Shaping a nanobody against an RNA 2',3'-cyclic phosphodiesterase

How does a binder cover a surface where greasy and charged groups lie side by side? This site on the RNA 2',3'-cyclic phosphodiesterase from Sulfuriflexus mixes leucine and aromatic rings with several arginines, acidic residues and exposed backbone. Covering nonpolar groups is generally favorable, but covering polar ones strips away their water, a cost that new hydrogen bonds or salt bridges have to repay.

The target sequence is: MPRPEQPKQQQPKQLNRQRLFFALWPDDAVRGACAGIIKQARNNHDGKAVQLNNLHITLAFLGYVSEAQRECVEAAADAISMAPFDLRFDHVGWFKRPKVLWLGAHETPEALLQLVADLNRGVRGCDIELDERPFATHLTLMRKVREFNEMETEPIDWRVDRFCLVQSLTHREGVEYQVVKSWQ

The binder is a nanobody of 124 residues, and it starts as: QVQLVESGGSLVQPGGSLRLSCAASGRTDNIDIMGWFRQAPGKEREFVAAIRRKSGNTNYADSAKGRFTLSRDNTKNTVYLQMNSLKPDDTAVYYCAAIEIDRYDDDDEDKLYWGQGTQVTVSS

Folding the sequences together gives this model.
Amino acid sequence: MPRPEQPKQQQPKQLNRQRLFFALWPDDAVRGACAGIIKQARNNHDGKAVQLNNLHITLAFLGYVSEAQRECVEAAADAISMAPFDLRFDHVGWFKRPKVLWLGAHETPEALLQLVADLNRGVRGCDIELDERPFATHLTLMRKVREFNEMETEPIDWRVDRFCLVQSLTHREGVEYQVVKSWQ
Amino acid sequence: QVQLVESGGSLVQPGGSLRLSCAASGRTDNIDIMGWFRQAPGKEREFVAAIRRKSGNTNYADSAKGRFTLSRDNTKNTVYLQMNSLKPDDTAVYYCAAIEIDRYDDDDEDKLYWGQGTQVTVSS
């Protein structure tokens, strides 16, 4: 497919910074189960569905970090001992202000709460400002959803045994996510 | 929606100093990073320095380290580039840039804004 040479993403790499976040990244089985829910959601809502390869749970959004900050957060993550846990998605919700429809879990595993707390502590030690809102387990299904229509869903079970550091790259055609490092 | 106006470019002798300013106006609440690029005649625009507005965290290109200092005044939505020990190789149009980000979700398009540039000439 031909690619236009204009204009490419210049600022993140040219600023010697990367746009990063920590995340849980689903495997193919969980991603496949989400596809059915996304199809159902698209039938009931206006908005833009997230591409299946982009599905994730954000643990901590770091914004644009310098090389030194990236090394710092990686070292902090290296020190985290993560216990595997089972996560059950069991309902669909909506955040009105960002207009995102999401798949959620009524019960958040203690191990997941501990992982988020450990990551937040480590990231704050790297001179990075974090969102102060409480962590809410959610996997975004659709964006630009202006009106919420309640829907039911089959539960999805996910055995979580790793987390990752992800770089986001914004292109004319959309966002690209690259897993840059994983921890198990 | 965001406008950037640079000022302070001038002709200076080698070894001299110069302070550039960039003022942001309009909807500036979501501006996360501001910085400077430069473009010499016949060359591509290159990164000089950047600063995160809230924390003041900075990073510099190798050509700027030790000689240039970037600072900000958030009450004026302005960043300053103090350039010391200027060399003829620093001759360029200096452009202010700003990146707008939305922290509610990690997938939104960022917006990049450019100023019109200010000329710095270092010549004997």

All structures and outcomes described here are model predictions, and none comes from an experiment. Residues are numbered sequentially along each chain, without an antibody numbering scheme.

At the outset, the binder's framework residues Phe37 and Phe47 lie against the target's Leu15. CDR2 meets the target's Arg17 and Glu129, while CDR3 covers its Phe61 and Tyr64 and offers aspartates to its Arg19 and Arg143. Each design is made from the current lead, initially this starting sequence, and is compared with it.

The first design puts threonine in place of Asn57 in CDR2, and predicted binding is reduced. Asn57 hydrogen-bonds to the target's Arg17 through both backbone and side chain. Threonine is shorter and branches close to the backbone, so it may not reproduce that geometry. The model finds no reliable pose for the mutant, which leaves this explanation tentative. The mutation is dropped.

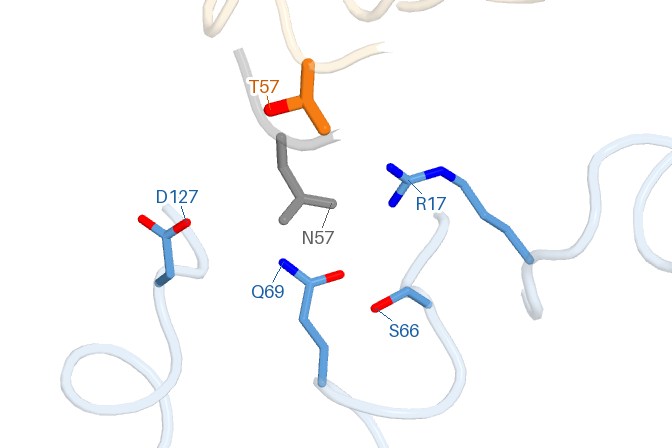
Threonine in place of binder Asn57, near target Arg17, Ser66, Gln69 and Asp127, with the old side chain gray, the new one orange and target residues blue. Each close-up shows one of several predicted models, with close polar atoms joined by dashes; only those that persist from model to model count as bonds in the text.

With tryptophan in place of Tyr104 in CDR3, predicted binding is unchanged. The tyrosine hydrogen-bonds to the target's Arg97 and rests against Arg97, Pro98 and Arg133. Tryptophan gives up Arg97, keeps the other two and reaches the target's Phe95. The larger ring seems to trade one contact for another, and the current lead keeps its tyrosine.

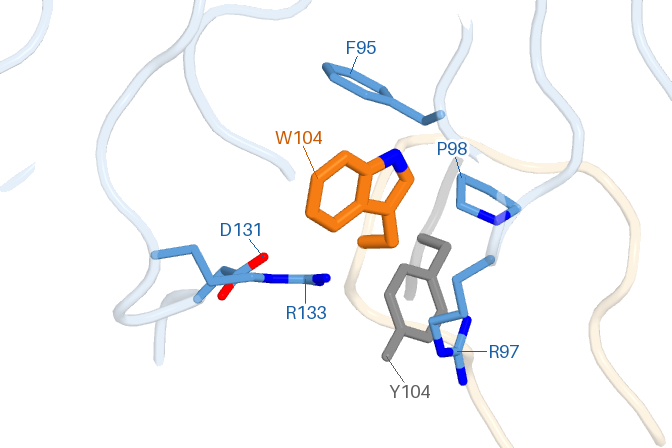
Tryptophan in place of binder Tyr104, with target Phe95, Arg97, Pro98 and Arg133.

Threonine in place of the same Tyr104 is predicted to be harmless. This small side chain only grazes the target's Pro98 and Arg133, while the binder's Asp108 gains a hydrogen bond to the target's Tyr177. Since both larger and smaller residues are tolerated, position 104 probably contributes less than its contacts suggest. Tyrosine stays.

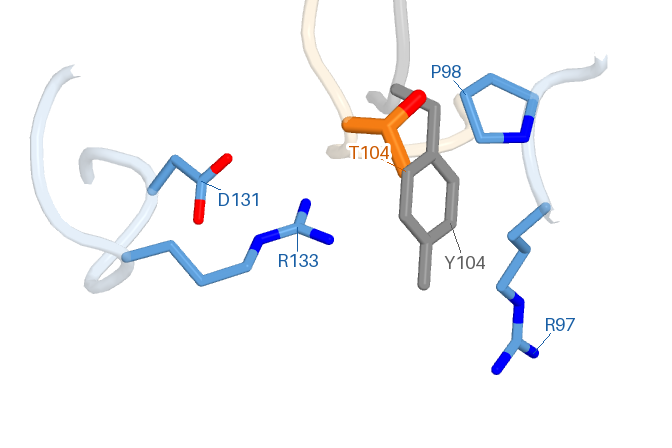
Threonine in place of binder Tyr104, with target Arg97, Pro98, Asp131 and Arg133.

One position earlier, proline in place of Arg103 sends computed binding down. The arginine lies against the target's Phe61, whereas the proline design cannot be placed with confidence. Proline removes a long side chain and restricts the backbone, and either effect could unsettle CDR3. Arg103 is retained.

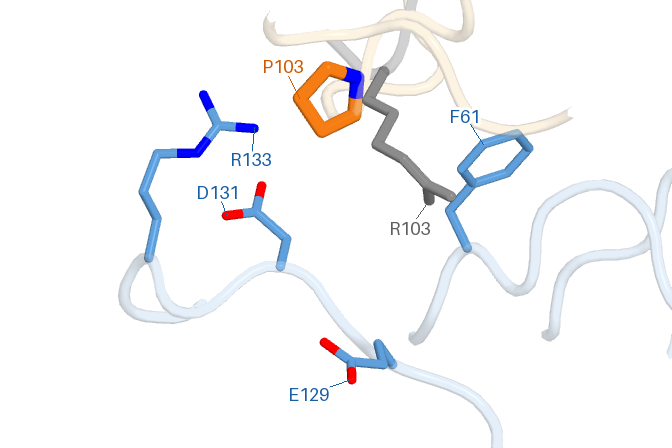
Proline in place of binder Arg103, with target Phe61, Glu129, Asp131 and Arg133.

In CDR1, leucine in place of Ile33 improves predicted binding. Isoleucine packs only against the target's Tyr64, but leucine also reaches Leu15 and Arg17. The two side chains are isomers, so the gain likely comes from shape: branching farther from the backbone seems to fit this patch better. The binder's Arg52 also gains a hydrogen bond to the backbone of target Leu62 and a salt bridge to Glu129, and its Trp114 backbone bonds to the target's Gln6. This design becomes the current lead.

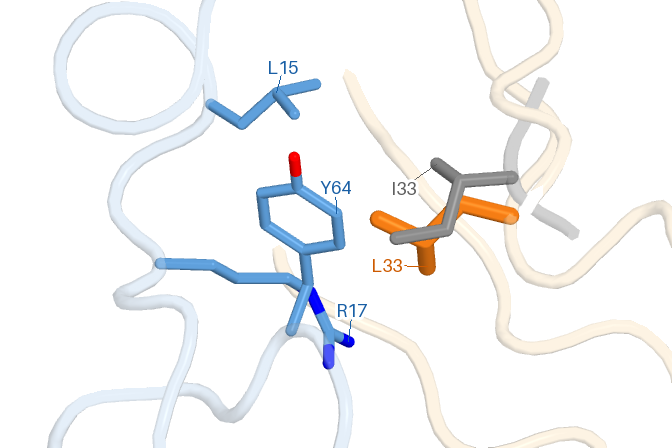
Leucine in place of binder Ile33, with target Leu15, Arg17 and Tyr64.

The next design combines glutamine in place of Asp32 in CDR1 with proline in place of Thr58 in CDR2. Computed binding goes up sharply. Asp32 holds a negative charge close to the target's Glu129, while neutral glutamine lies against the target's Gly63 and hydrogen-bonds to the backbone of Tyr64. Position 58 only brushes the target's Arg17, before and after. Elsewhere, the binder's Ser55 and Asn57 gain hydrogen bonds to the target's Asp127 backbone and Ser66, respectively, and the Trp114 bond is lost.

Exchanging repulsion for a hydrogen bond is a plausible cause, but proline could also help by stiffening CDR2, and neither mutation is tested alone. Both pass into the current lead.

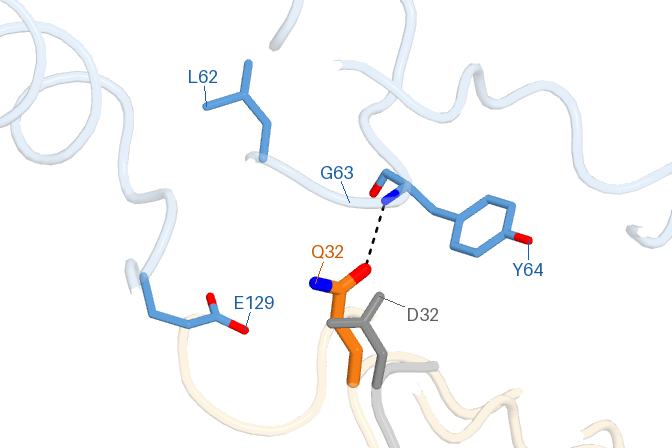
Glutamine in place of binder Asp32, with target Leu62, Gly63, Tyr64 and Glu129.

Threonine in place of Ser55 in CDR2 leaves predicted binding where it was. Serine hydrogen-bonds to the target's Glu129 and to the backbone of Asp127. Threonine keeps the backbone bond and packs along Asp127, Ile128 and Glu129, but the bond to Glu129 disappears, as does the one from binder Asn57 to target Ser66. Added packing may offset the polar losses. Serine remains.

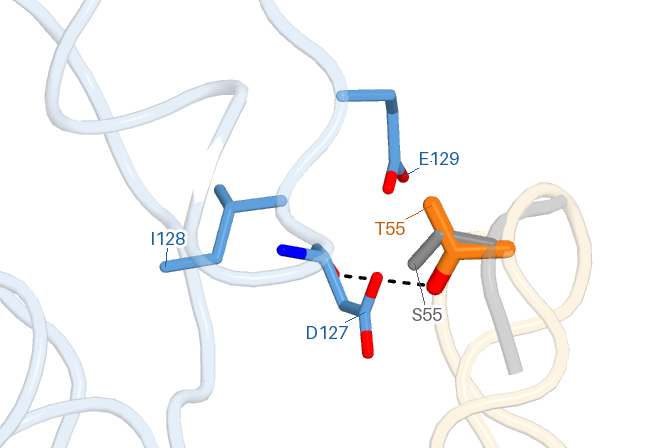
Threonine in place of binder Ser55, with target Asp127, Ile128 and Glu129.

A design with leucine in place of Ala50 and phenylalanine in place of Ile51, both in CDR2, underperforms in silico. Leucine presses on the target's Leu15, which alanine touches only lightly, and position 51 stays at the fringe of the target's Arg17. However, the binder's Leu33 and Phe47 both lose Leu15, and Phe47 also loses the target's Asn16. The added bulk may displace established packing, at a cost that new CDR2 contacts with target Asp127 do not cover. The two mutations cannot be judged separately, and both are discarded.

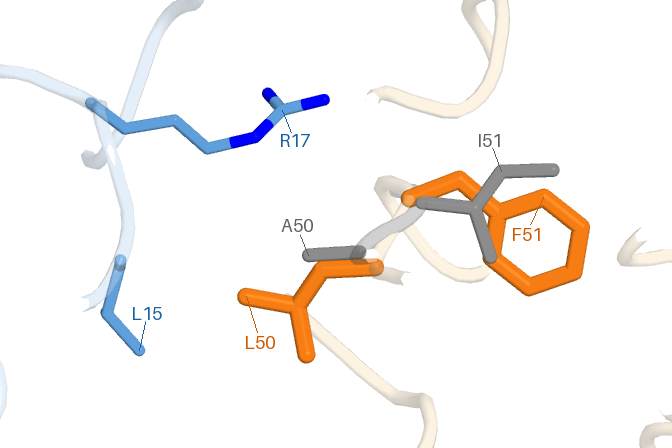
Leucine and phenylalanine in place of binder Ala50 and Ile51, with target Leu15 and Arg17.

Asparagine in place of Asp108 and tryptophan in place of Tyr113, both in CDR3, together make no difference to computed binding. Asp108 forms a salt bridge with the target's Arg143. Asparagine instead hydrogen-bonds to the target's Arg19 and Thr170 and lies against Val175, suggesting that this part of the loop can swap partners. Neither residue at 113 keeps a steady contact. The current lead stands.

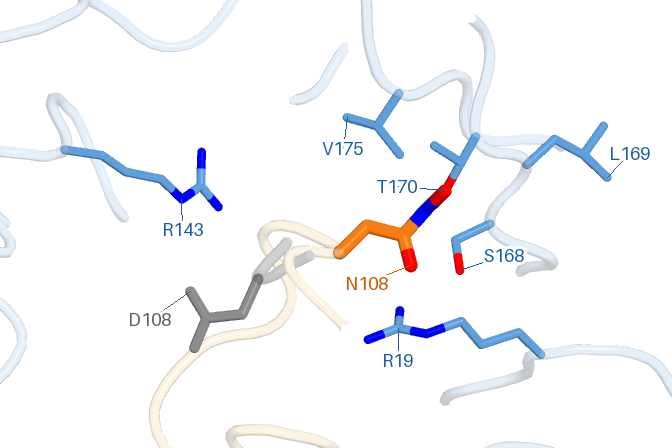
Asparagine in place of binder Asp108, with target Arg19, Arg143, Thr170 and Val175.

Phenylalanine in place of Asp106, also in CDR3, is predicted to be helpful. The aspartate hydrogen-bonds to the target's His56, Thr58 and Tyr177 and packs against Phe21, His56 and Phe61. Phenylalanine keeps only the Phe61 contact and a backbone hydrogen bond to the target's Arg19, and adds packing against Asp131. The binder's Asp107 also loses its salt bridge to target Arg143.

A tally of bonds would not anticipate this result. One reading is that tucking a charge among aromatic rings costs more in lost water than the hydrogen bonds return, whereas a phenyl ring sits comfortably beside Phe61. This design takes over as the current lead.

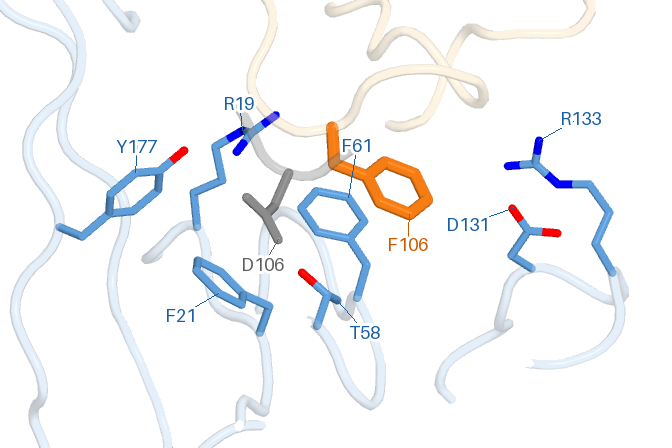
Phenylalanine in place of binder Asp106, with target Arg19, Phe21, Thr58, Phe61, Asp131 and Tyr177.

With leucine in place of Tyr113, computed binding holds level. The tyrosine now just skims the target's Gln6, and leucine has no lasting partner. Like the earlier tryptophan, this suggests a position largely outside the interface. The mutation is not kept.

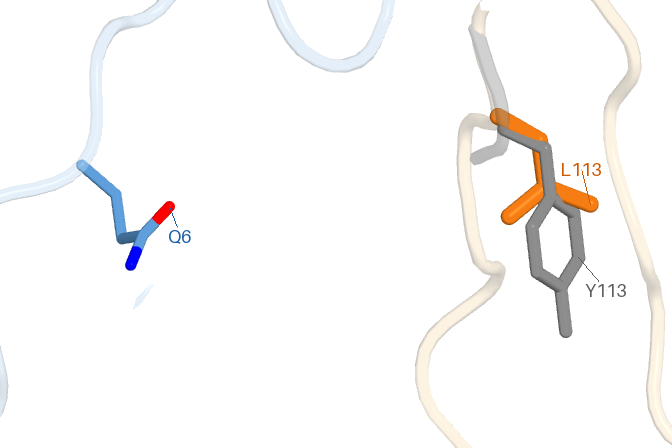
Leucine in place of binder Tyr113, with target Gln6.

Serine in place of Glu109 in CDR3 is predicted to be neutral. Neither side chain holds a steady contact with the target in this comparison, so the lost charge apparently has little to act on. Glu109 stays.

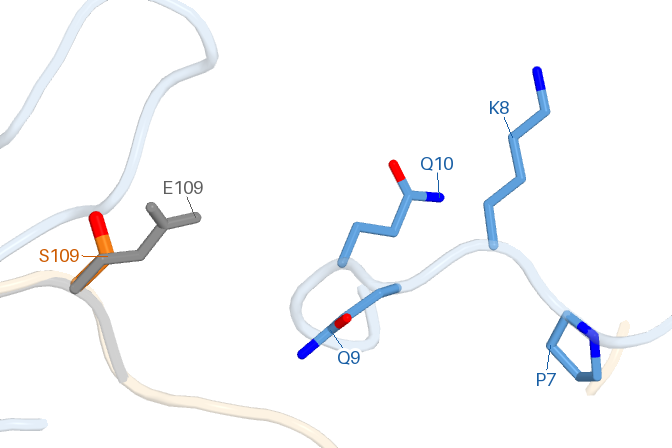
Serine in place of binder Glu109, with target Pro7, Lys8, Gln9 and Gln10.

Back in CDR2, phenylalanine in place of Ser55 and aspartate in place of Pro58 leave predicted binding unchanged. The ring exchanges serine's hydrogen bonds for packing along the target's Asp127, Ile128 and Glu129, and residue 58 still hardly meets the target's Arg17. As with threonine at 55, packing may substitute for polar contacts. Proline appears dispensable here, though the paired mutation could mask its effect. Neither is adopted.

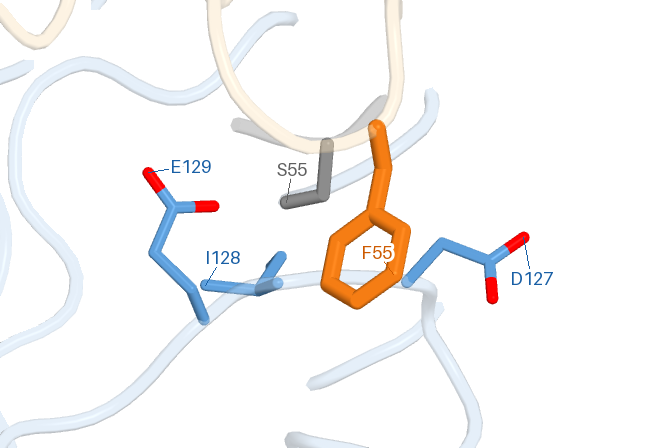
Phenylalanine in place of binder Ser55, with target Asp127, Ile128 and Glu129.

When phenylalanine goes in place of Asn59, at the end of CDR2, predicted binding is greatly reduced. Asparagine hydrogen-bonds to the target's Arg17 and to the backbone of Leu15. The ring still lies against Arg17 but can make neither bond, probably leaving polar groups covered without partners. The binder's Gln32, Leu33 and Phe47 each lose some packing too. The current lead keeps Asn59.

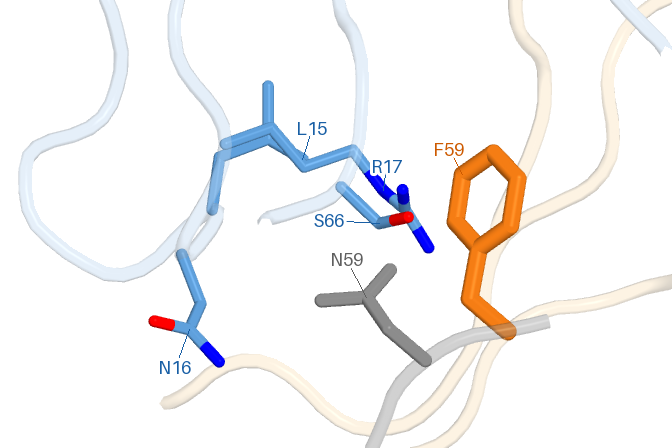
Phenylalanine in place of binder Asn59, with target Leu15, Asn16, Arg17 and Ser66.

In CDR3, phenylalanine in place of both Ile101 and Asp105 underperforms in silico by a wide margin. Phe101 keeps isoleucine's contacts with the target's Phe61 and Tyr64 and adds Gly63. Phe105 forfeits the salt bridge to the target's Arg143 and scarcely reaches it. The binder's Asp107 picks up that bridge but loses its bond to target Tyr177, and the Arg103 backbone lets go of target Arg133. Lost charge pairing, crowding at 101 or both could be responsible. The pair is rejected.

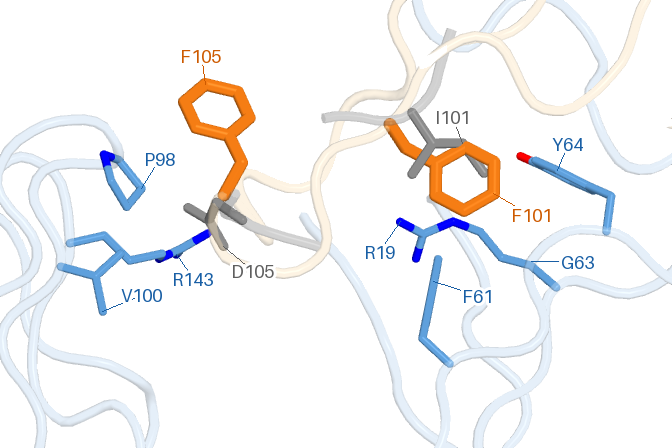
Phenylalanine in place of binder Ile101 and Asp105, with target Phe61, Gly63, Tyr64 and Arg143.

The best design overall therefore carries Gln32, Leu33, Pro58 and Phe106. Its predicted binding is greatly improved over the start, and its interface is modelled with confidence.

Its sequence is: QVQLVESGGSLVQPGGSLRLSCAASGRTDNIQLMGWFRQAPGKEREFVAAIRRKSGNPNYADSAKGRFTLSRDNTKNTVYLQMNSLKPDDTAVYYCAAIEIDRYDFDDEDKLYWGQGTQVTVSS

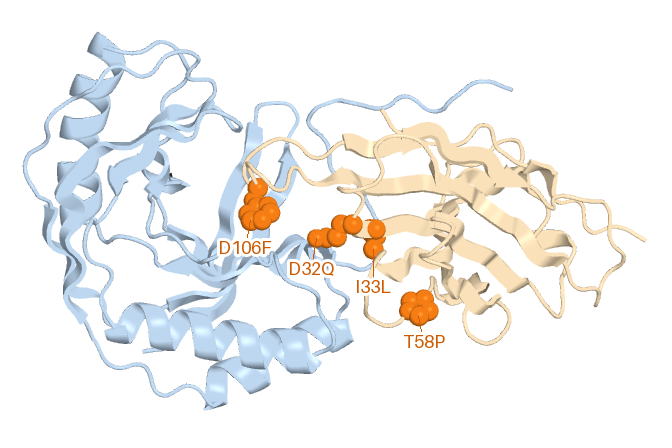
The whole final complex, with the target pale blue, the binder pale orange and side chains that differ from the start as orange spheres.

For this target, the predictions favor well-fitted nonpolar side chains over Leu15, Phe61 and Tyr64: leucine at binder position 33 and phenylalanine at 106, alongside the existing Phe37, Phe47, Ile99 and Ile101. Around these they favor polar partners, notably asparagines at 57 and 59 facing the target's Arg17 and the Leu15 backbone. Neutral glutamine at 32 looks preferable to an acid near the target's Glu129, although that evidence comes from a paired mutation. The modelled interface also pairs binder Arg52 with target Glu129, Asp105 with Arg143 and Asp110 with Arg19.

Binder positions 55, 58, 104, 108, 109 and 113 appear tolerant of the residues tried. The predictions argue against threonine at 57, proline at 103, a phenyl ring at 59, added bulk at 50 and 51 together, and phenylalanines at 101 and 105 together. They favor a larger nonpolar residue only where it seems to fit without displacing its neighbors or a well-placed polar partner.